The target was chorismate mutase, with this sequence: MTSAPTPPKAKHCETMADVRREIDRLDRELVRLMAERLRYIEEAARVKQDRGTVRDEARIEDVVAKVLAEAGKVNLAPEVAEPVWRLLIERSIAHEYVKFDANKSAAE

The starting antibody Fv, numbered sequentially along each of VH and VL, was: VH: QVQLVQSGGGVVQPGRSLKLSCLASGYTFTNHFMNWVKQRPGRGLEWIGRIFPNQGWTHYNQDFKDRFTISRDKSKNTLYLQMNSLRPEDTAVYYCARKYASALHDWGQGTLVTVSS VL: DIQMTQSPSTLSASVGDRVTITCKASENVFKSLSWYQQKPGKAPKLLIYGASNLQTGVPSRFSGSGSGTDFTLTISSLQPDDFATYYCGQSFSTSTTFGQGTKVEVK

Here is the predicted structure of the unmutated complex.
Amino acid sequence: MTSAPTPPKAKHCETMADVRREIDRLDRELVRLMAERLRYIEEAARVKQDRGTVRDEARIEDVVAKVLAEAGKVNLAPEVAEPVWRLLIERSIAHEYVKFDANKSAAE
Amino acid sequence: QVQLVQSGGGVVQPGRSLKLSCLASGYTFTNHFMNWVKQRPGRGLEWIGRIFPNQGWTHYNQDFKDRFTISRDKSKNTLYLQMNSLRPEDTAVYYCARKYASALHDWGQGTLVTVSS
Amino acid sequence: DIQMTQSPSTLSASVGDRVTITCKASENVFKSLSWYQQKPGKAPKLLIYGASNLQTGVPSRFSGSGSGTDFTLTISSLQPDDFATYYCGQSFSTSTTFGQGTKVEVK
Repeated sequence: MTSAPTPPKAKHCETMADVRREIDRLDRELVRLMAERLRYIEEAARVKQDRGTVRDEARIEDVVAKVLAEAGKVNLAPEVAEPVWRLLIERSIAHEYVKFDANKSAAE
Repeated sequence: QVQLVQSGGGVVQPGRSLKLSCLASGYTFTNHFMNWVKQRPGRGLEWIGRIFPNQGWTHYNQDFKDRFTISRDKSKNTLYLQMNSLRPEDTAVYYCARKYASALHDWGQGTLVTVSS
Repeated sequence: DIQMTQSPSTLSASVGDRVTITCKASENVFKSLSWYQQKPGKAPKLLIYGASNLQTGVPSRFSGSGSGTDFTLTISSLQPDDFATYYCGQSFSTSTTFGQGTKVEVK
């Protein structure tokens, strides 16, 4: 993605069934994007030479800052974005350790 | 080199207001959470709140939310704490601090505020 | 808010002693835990970030460990310069919270 689009708007919904249908559609899209993101976390595990580099405290804050800048552009509330991404980062780091260790064992 | 230089303290009477300043240098001011921390004489550290200078989003400790306001001026690389309706229990040293690497990494020298008759 | 509980509140020690300070979080903070040293009249100084990473310029006798909710600061051999108050702090959540402090004083 080269730039964020204008802030998205919801379709007009008449019923809660309409609302839930649109949220379910979006959740499927989000899961696909998160899966792609996780594949690049696995690439990071393959590329890194030193287990000590998997967790990078300065990078964590940099990612959060970038996410919040993007959230500002698309009117995503920071009280939603920040906690979600901080937890996503932690789960990603945990996954990266697992993949790093598996890669190292396979190479030996 | 990151520096946080504080100013604006002093002795004031109860009910008055003060605005503290924290001038930042040595890093990209807009990209890091900035924090205010209170320390009463002989007491521990108490977080007041933070601001993300790029968008100006703030979060506060509930104990301070009604009388204290955090703001910034991006063009001057300056963080502010506006303190209103000051009380004797607000007598403390006030620190600004930059969040970096999952910690309050850089601290200002502290500004003493004394609230007494 | 995530509460941070330090133990002990006060510790009497002699030069050369091994000093251990603990910090417990009320919720998982992963490794987003830091340790600070403060001397009278001075700003707090970062010692340890990310639970176990030693800040530049901090002597190697300081070390940190833990993850999740239980964290420890260790001074392997206390020096005269180490008599001070120590704080843990979590920065995982949108608020920052500190332990109540541990004063390390001359025995």

All structures and binding outcomes here were computational predictions, and none was measured.

Candidate 1 made three VH substitutions: N to K at position 31 in CDR-H1, and K to A at 99 and Y to N at 100 in CDR-H3. N31 had grazed target A65, K99 had formed a salt bridge with target E61, and Y100 had rested against target A58. The candidate ranked far lower than the starting design, which remained the baseline. No reliable bound structure emerged. Losing the salt bridge was a plausible cause, but the three effects could not be separated.

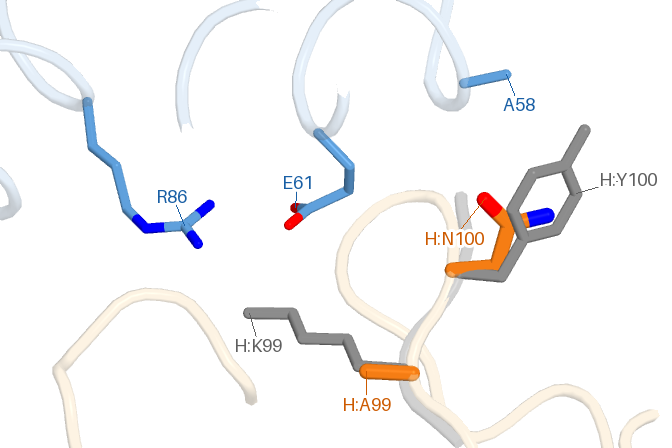
VH K99A and Y100N are overlaid on the baseline pose near target A58, E61 and R86, with old side chains gray, new ones orange and target residues blue. Dashes in these pictures mark polar contacts in a single prediction; some don't hold up in repeat predictions, and the text doesn't count them.

Candidate 2 changed A to F at VH position 101 (CDR-H3) and T to S at VL position 94 (CDR-L3). The alanine had sat against target E57, and the threonine had brushed target E82 and P83. Predicted binding was reduced. The phenylalanine reached target A58 as well as E57, while the serine kept only a faint contact with E82. A large nonpolar ring may have been a poor neighbor for the glutamate, despite the added contact.

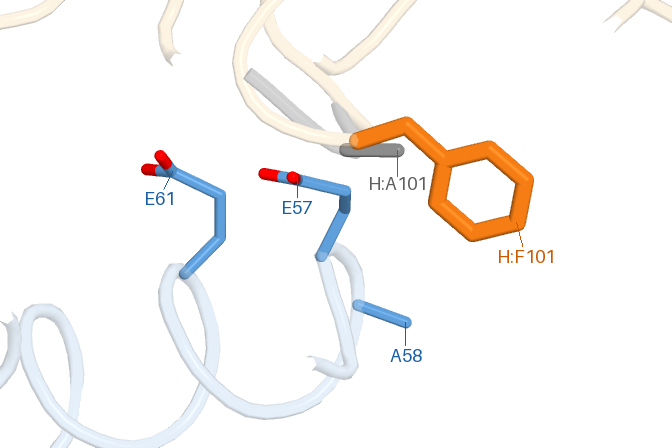
VH A101F is shown with target E57, A58 and E61.

Candidate 3 combined N to S at VH position 31 with F to G at VL position 30 (CDR-L1). The asparagine had scarcely met target A65, while the phenylalanine had covered target L87 and E90. This pair was expected to hurt badly, and the antibody could not be placed with confidence. Glycine probably gave up nonpolar packing on the target helix and may also have loosened the loop.

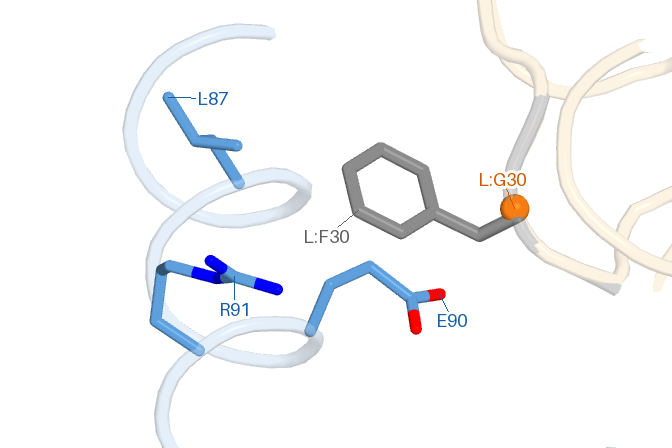
VL F30G is overlaid on the baseline pose near target L87, E90 and R91.

In candidate 4, VH took H to Y at position 59 (CDR-H2) and S to F at position 102 (CDR-H3). H59 had made no lasting contact, and S102 had lain against target E57 and hydrogen-bonded to it. The design was predicted to bind much worse. There was no dependable complex to inspect, but phenylalanine could not have supplied the serine's hydroxyl and may have crowded this acidic patch.

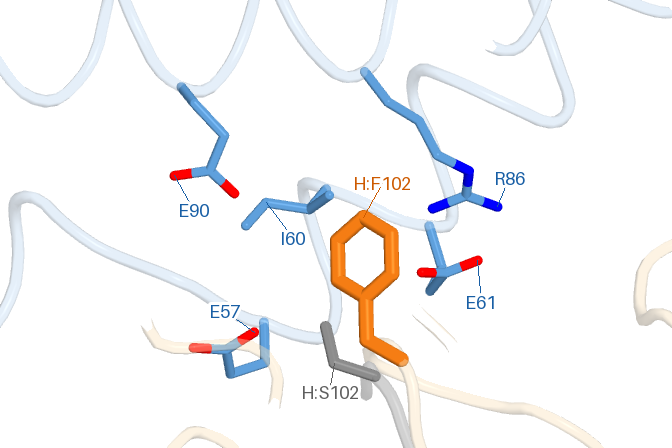
VH S102F is overlaid on the baseline pose near target E57, I60 and E61.

Candidate 5 altered CDR-H2, with N to Q at VH position 54 and W to Y at VH position 57. N54 had just reached target A69, and W57 had spread across target L68, A71, G72 and P78. The candidate ranked higher and became the baseline. VH Y57 lay against target L68, P78, E79 and E82, hydrogen-bonding to E82 and the P78 backbone. VH Q54 made no steady contact, but its neighbor Q55 gained a hydrogen bond to the backbone of target L68. Tyrosine likely suited this mixed surface by offering a ring to the nonpolar residues and a hydroxyl to the polar groups.

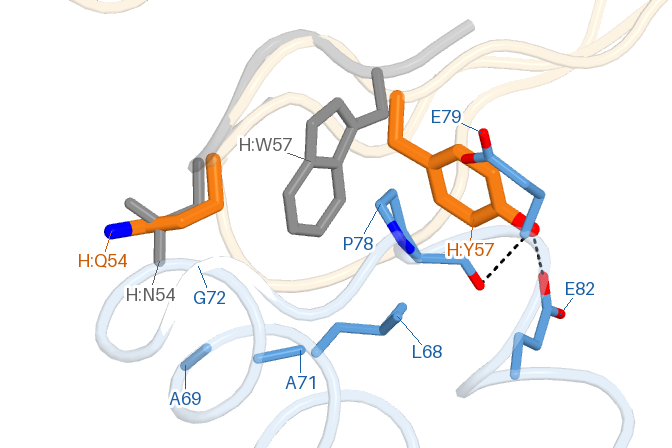
VH W57Y and N54Q are shown with target L68, A69, P78, E79 and E82.

Candidate 6 made F to W at VH position 52 (CDR-H2) and Y to W at VH position 57. F52 had leaned on target A65 and L68, and Y57 had bonded to target P78 and E82. These substitutions were expected to hurt. VH W52 kept the same partners, but W57 made neither of the tyrosine's hydrogen bonds, and the bond from VH Q55 also disappeared. Those polar losses offered the simplest explanation.

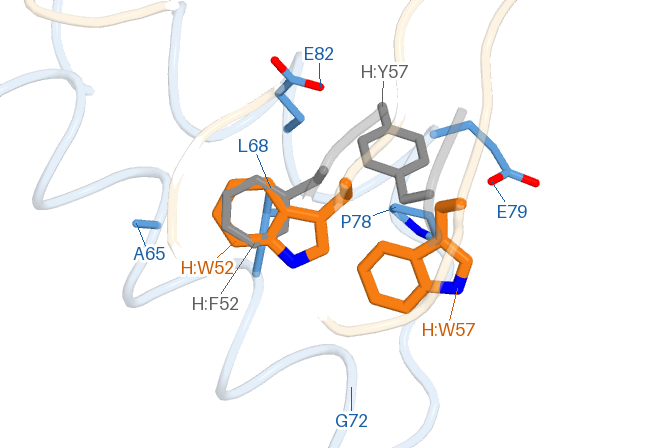
VH Y57W and F52W are shown with target A65, L68, P78 and E82.

Candidate 7 paired Y to H at VH position 57 with A to Y at VH position 101. The old side chains had met the target's P78 and E82 patch and its E57, respectively. Predicted binding fell sharply, leaving no trustworthy pose. Histidine may have been too short to replace tyrosine, and a ring at 101 may again have been unwelcome.

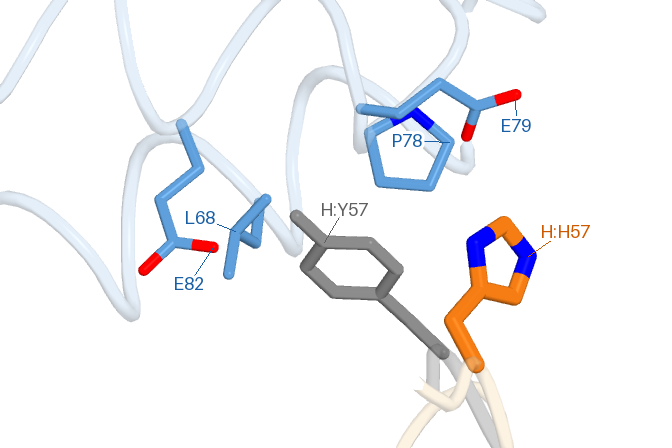
VH Y57H is overlaid on the baseline pose near target L68, P78, E79 and E82.

Candidate 8 introduced Q to I at VH position 55 and, in CDR-L1, K to M at VL position 31 and S to R at VL position 32. Q55 had bonded to the backbone of target L68, K31 had lain against target R55, and S32 had skimmed target R55 and E90. Predicted binding improved, and all three entered the baseline. The isoleucine nestled against target L68 and P78, and the methionine kept the R55 contact without a positive charge. The arginine formed salt bridges with target E61 and E90, although it sat near the positive R55 and R86. Nonpolar packing, relieved repulsion at 31 and the new charge pairs could each have contributed.

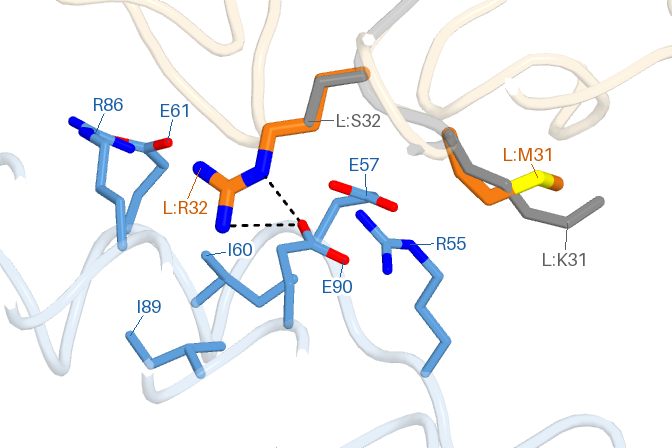
VL S32R and K31M are shown with target R55, E61, R86 and E90.

Candidate 9 carried F to H at VH position 33 (CDR-H1), R to D at VH position 50 (CDR-H2) and F to S at VL position 30. F33 had contacted target L68 and E82, R50 had formed a salt bridge with that glutamate, and F30 had covered target L87 and E90. It ranked far lower. The histidine hydrogen-bonded to E82, but the aspartate and serine held no stable contacts. The pose shifted, and VH K99 lost its bridge to target E61. New packing elsewhere apparently could not offset losing two nonpolar rings and reversing a charge.

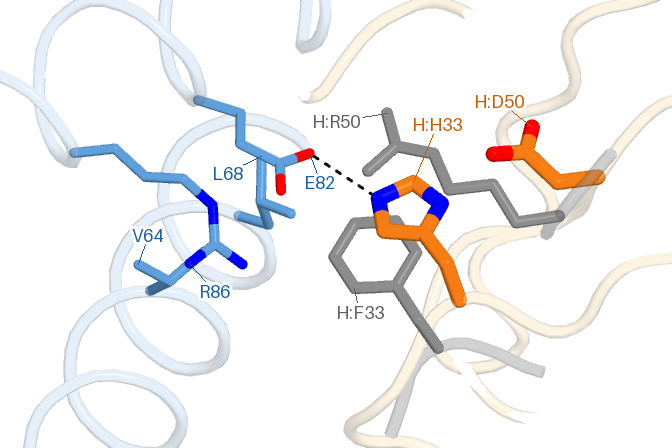
VH F33H and R50D are shown with target V64, L68, E82 and R86.

In candidate 10, VL received Y to D at framework position 49 and T to S at position 94. Y49 had pressed against target E57, and T94 had lightly touched target E82. The pair was expected to help and was carried forward. Both new residues made only glancing contacts. VL R32 exchanged its salt bridge with target E90 for one with E57, while VH S102 lost its hydrogen bond to E57. These contacts did not clearly explain the gain.

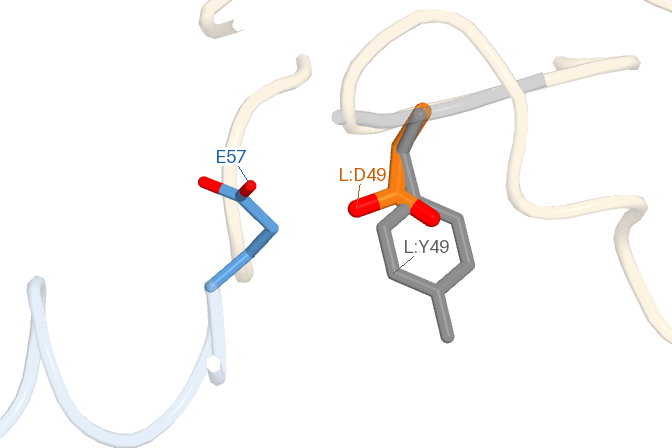
VL Y49D is shown with target E57.

Candidate 11 changed F to Y at VH position 52 and F to Q at VL position 92 (CDR-L3). The first ring had rested on target A65 and L68, the second on target R86 and E90. Predicted binding was greatly reduced. The tyrosine retained both partners, but the glutamine hardly reached its own. VH I55 also lost its packing against target L68, and VH K99 its packing against target E61. Removing the ring at 92 probably cost useful surface, and a hydroxyl at 52 may have suited its nonpolar surroundings poorly.

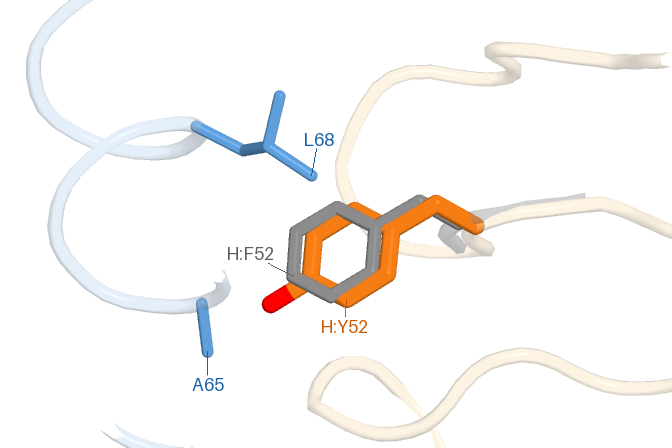
VH F52Y is shown with target A65 and L68.

Candidate 12 made Y to W at VH position 57 and A to P at VH position 101. Y57 had hydrogen-bonded to target E82 while touching L68, P78 and E79, and A101 had adjoined target E57. It was predicted to bind far worse. Tryptophan kept the packing without the bond, and proline touched target E57 and A58. Although some contacts appeared elsewhere, VH F33, K99 and Y100 each lost packing, and VL D49 came close to the like-charged target E57. The missing hydroxyl and a constrained CDR-H3 were both plausible causes.

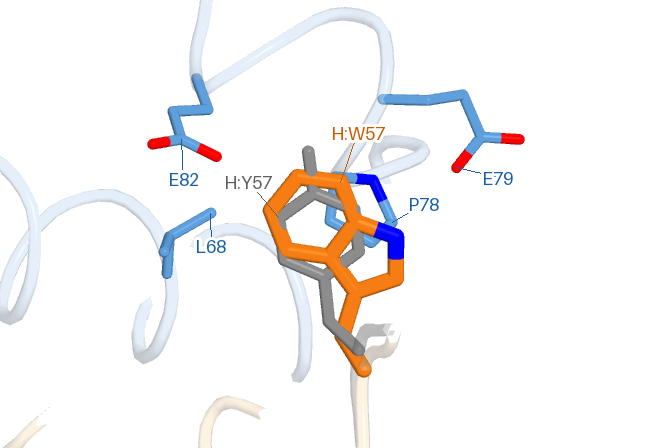
VH Y57W is shown with target L68, P78, E79 and E82.

Candidate 13 joined Y to R at VH position 57 with N to D at VL position 53 (CDR-L2). The tyrosine had occupied the patch around target P78, and the asparagine had grazed target E57. The design ranked much lower, with no convincing bound arrangement. Arginine perhaps could not reproduce the ring's fit despite the nearby acids, and aspartate may have repelled E57.

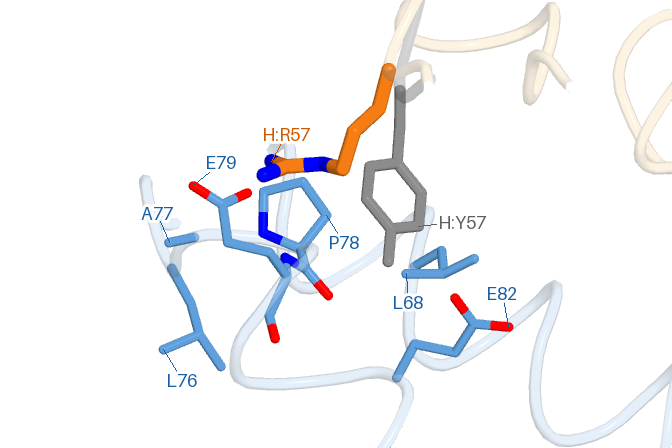
VH Y57R is overlaid on the baseline pose near target L68, P78, E79 and E82.

Candidate 14 comprised Y to N at VH position 57, M to W at VL position 31 and G to N at VL position 50 (CDR-L2). Y57 had bonded to target E82, M31 had lain along target R55, and G50 had only brushed target E57. Together they were expected to hurt severely. The pose was too uncertain to interpret, though lost aromatic packing in VH or added bulk in VL could have been responsible.

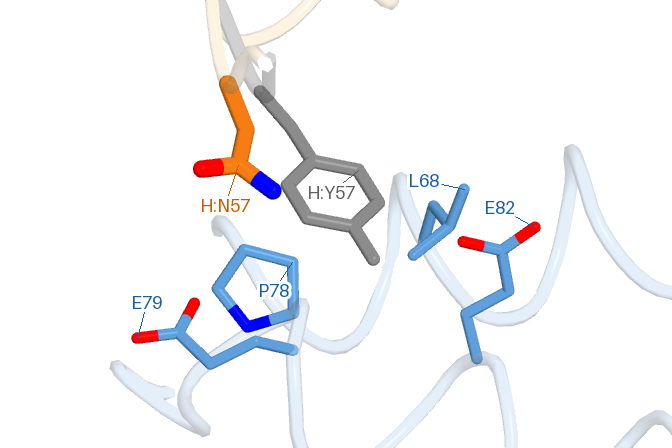
VH Y57N is overlaid on the baseline pose near target L68, P78, E79 and E82.

Candidate 15 made D to N at VL position 49 and N to R at VL position 53, both previously in marginal contact with target E57. It ranked lower. The asparagine stayed marginal, while the arginine hydrogen-bonded to the backbone of target G52 and R55. VH S102 regained its bond to target E57, VL R32 switched from target E57 back to E90, and VL F92 lost its packing on target R86 and E90. The new bonds seemingly did not repay what was lost.

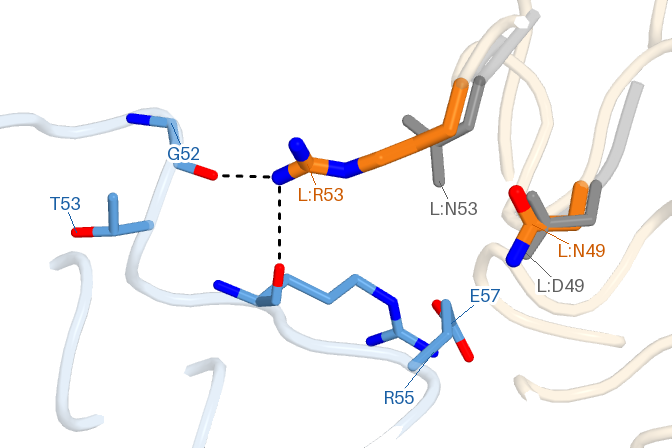
VL N53R and D49N are shown with target G52, T53, R55 and E57.

Candidate 16 combined K to P at VH position 99 with G to Y at VL position 50. The lysine had packed and paired with target E61, and the glycine had skimmed target E57. Predicted binding dropped steeply. The tyrosine met target R55 and E57 and hydrogen-bonded to R55, but the proline made no consistent contact, and VH F33, VH S102 and VL F30 lost packing. As in candidate 1, removing the lysine's salt bridge was a likely contributor.

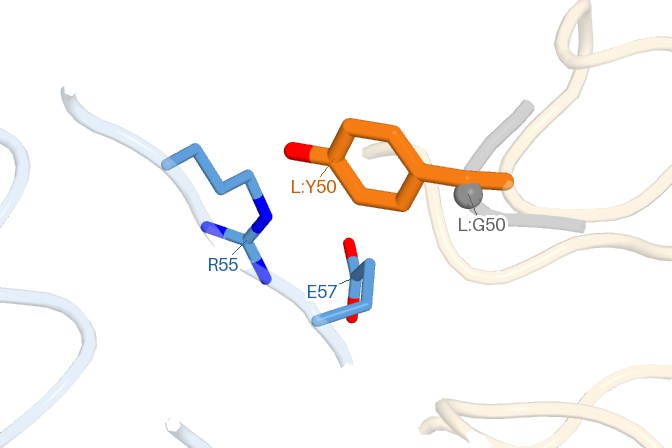
VL G50Y is shown with target R55 and E57.

Candidate 17 made R to K at VH position 50 and F to Y at VL position 92. R50 had bridged to target E82 near the like-charged R86, and F92 had rested on target R86 and E90. It was predicted to bind better and became the baseline. Both replacements preserved those contacts, and VL R32 added packing against target I60. A subtly better fit was possible, but the contacts did not single out either substitution.

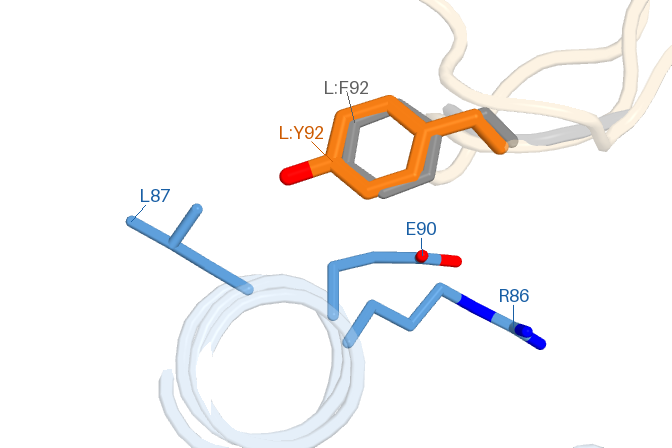
VL F92Y is shown with target R86, L87 and E90.

Candidate 17 was the best design overall and ranked far higher than the start, with a confidently predicted interface. It carried VH R50K, N54Q, Q55I and W57Y, and VL K31M, S32R, Y49D, F92Y and T94S.

Its sequence was: VH: QVQLVQSGGGVVQPGRSLKLSCLASGYTFTNHFMNWVKQRPGRGLEWIGKIFPQIGYTHYNQDFKDRFTISRDKSKNTLYLQMNSLRPEDTAVYYCARKYASALHDWGQGTLVTVSS VL: DIQMTQSPSTLSASVGDRVTITCKASENVFMRLSWYQQKPGKAPKLLIDGASNLQTGVPSRFSGSGSGTDFTLTISSLQPDDFATYYCGQSYSSSTTFGQGTKVEVK

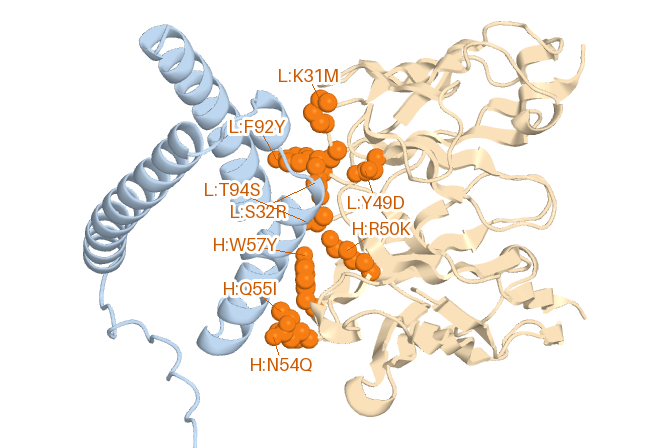
The whole final complex is shown with the target pale blue, the binder pale orange and side chains that differ from the start as orange spheres.

Because substitutions always came in groups, preferences at single positions remained inferences. The predictions favored positive side chains facing the target's glutamates: VH K50 at E82, VH K99 at E61, and VL R32 at E57 and E61. Around target L68 they favored nonpolar packing from VH F33, F52 and I55, with tyrosine at VH 57 supplying both a ring and a hydrogen bond to target E82. VL S94 also bonded to that glutamate in the best design. Elsewhere in VL, they favored aromatic rings at 30 and 92 against the target helix bearing R86 and E90, and uncharged methionine at 31 beside target R55.

The predictions disfavored designs that replaced VH Y57, removed the positive charge at VH 50 or 99, or stripped the rings from VL 30 or 92. Designs that enlarged VH F52 also ranked lower, as did those that put bulky or rigid residues in place of the small VH A101 and S102 beside target E57.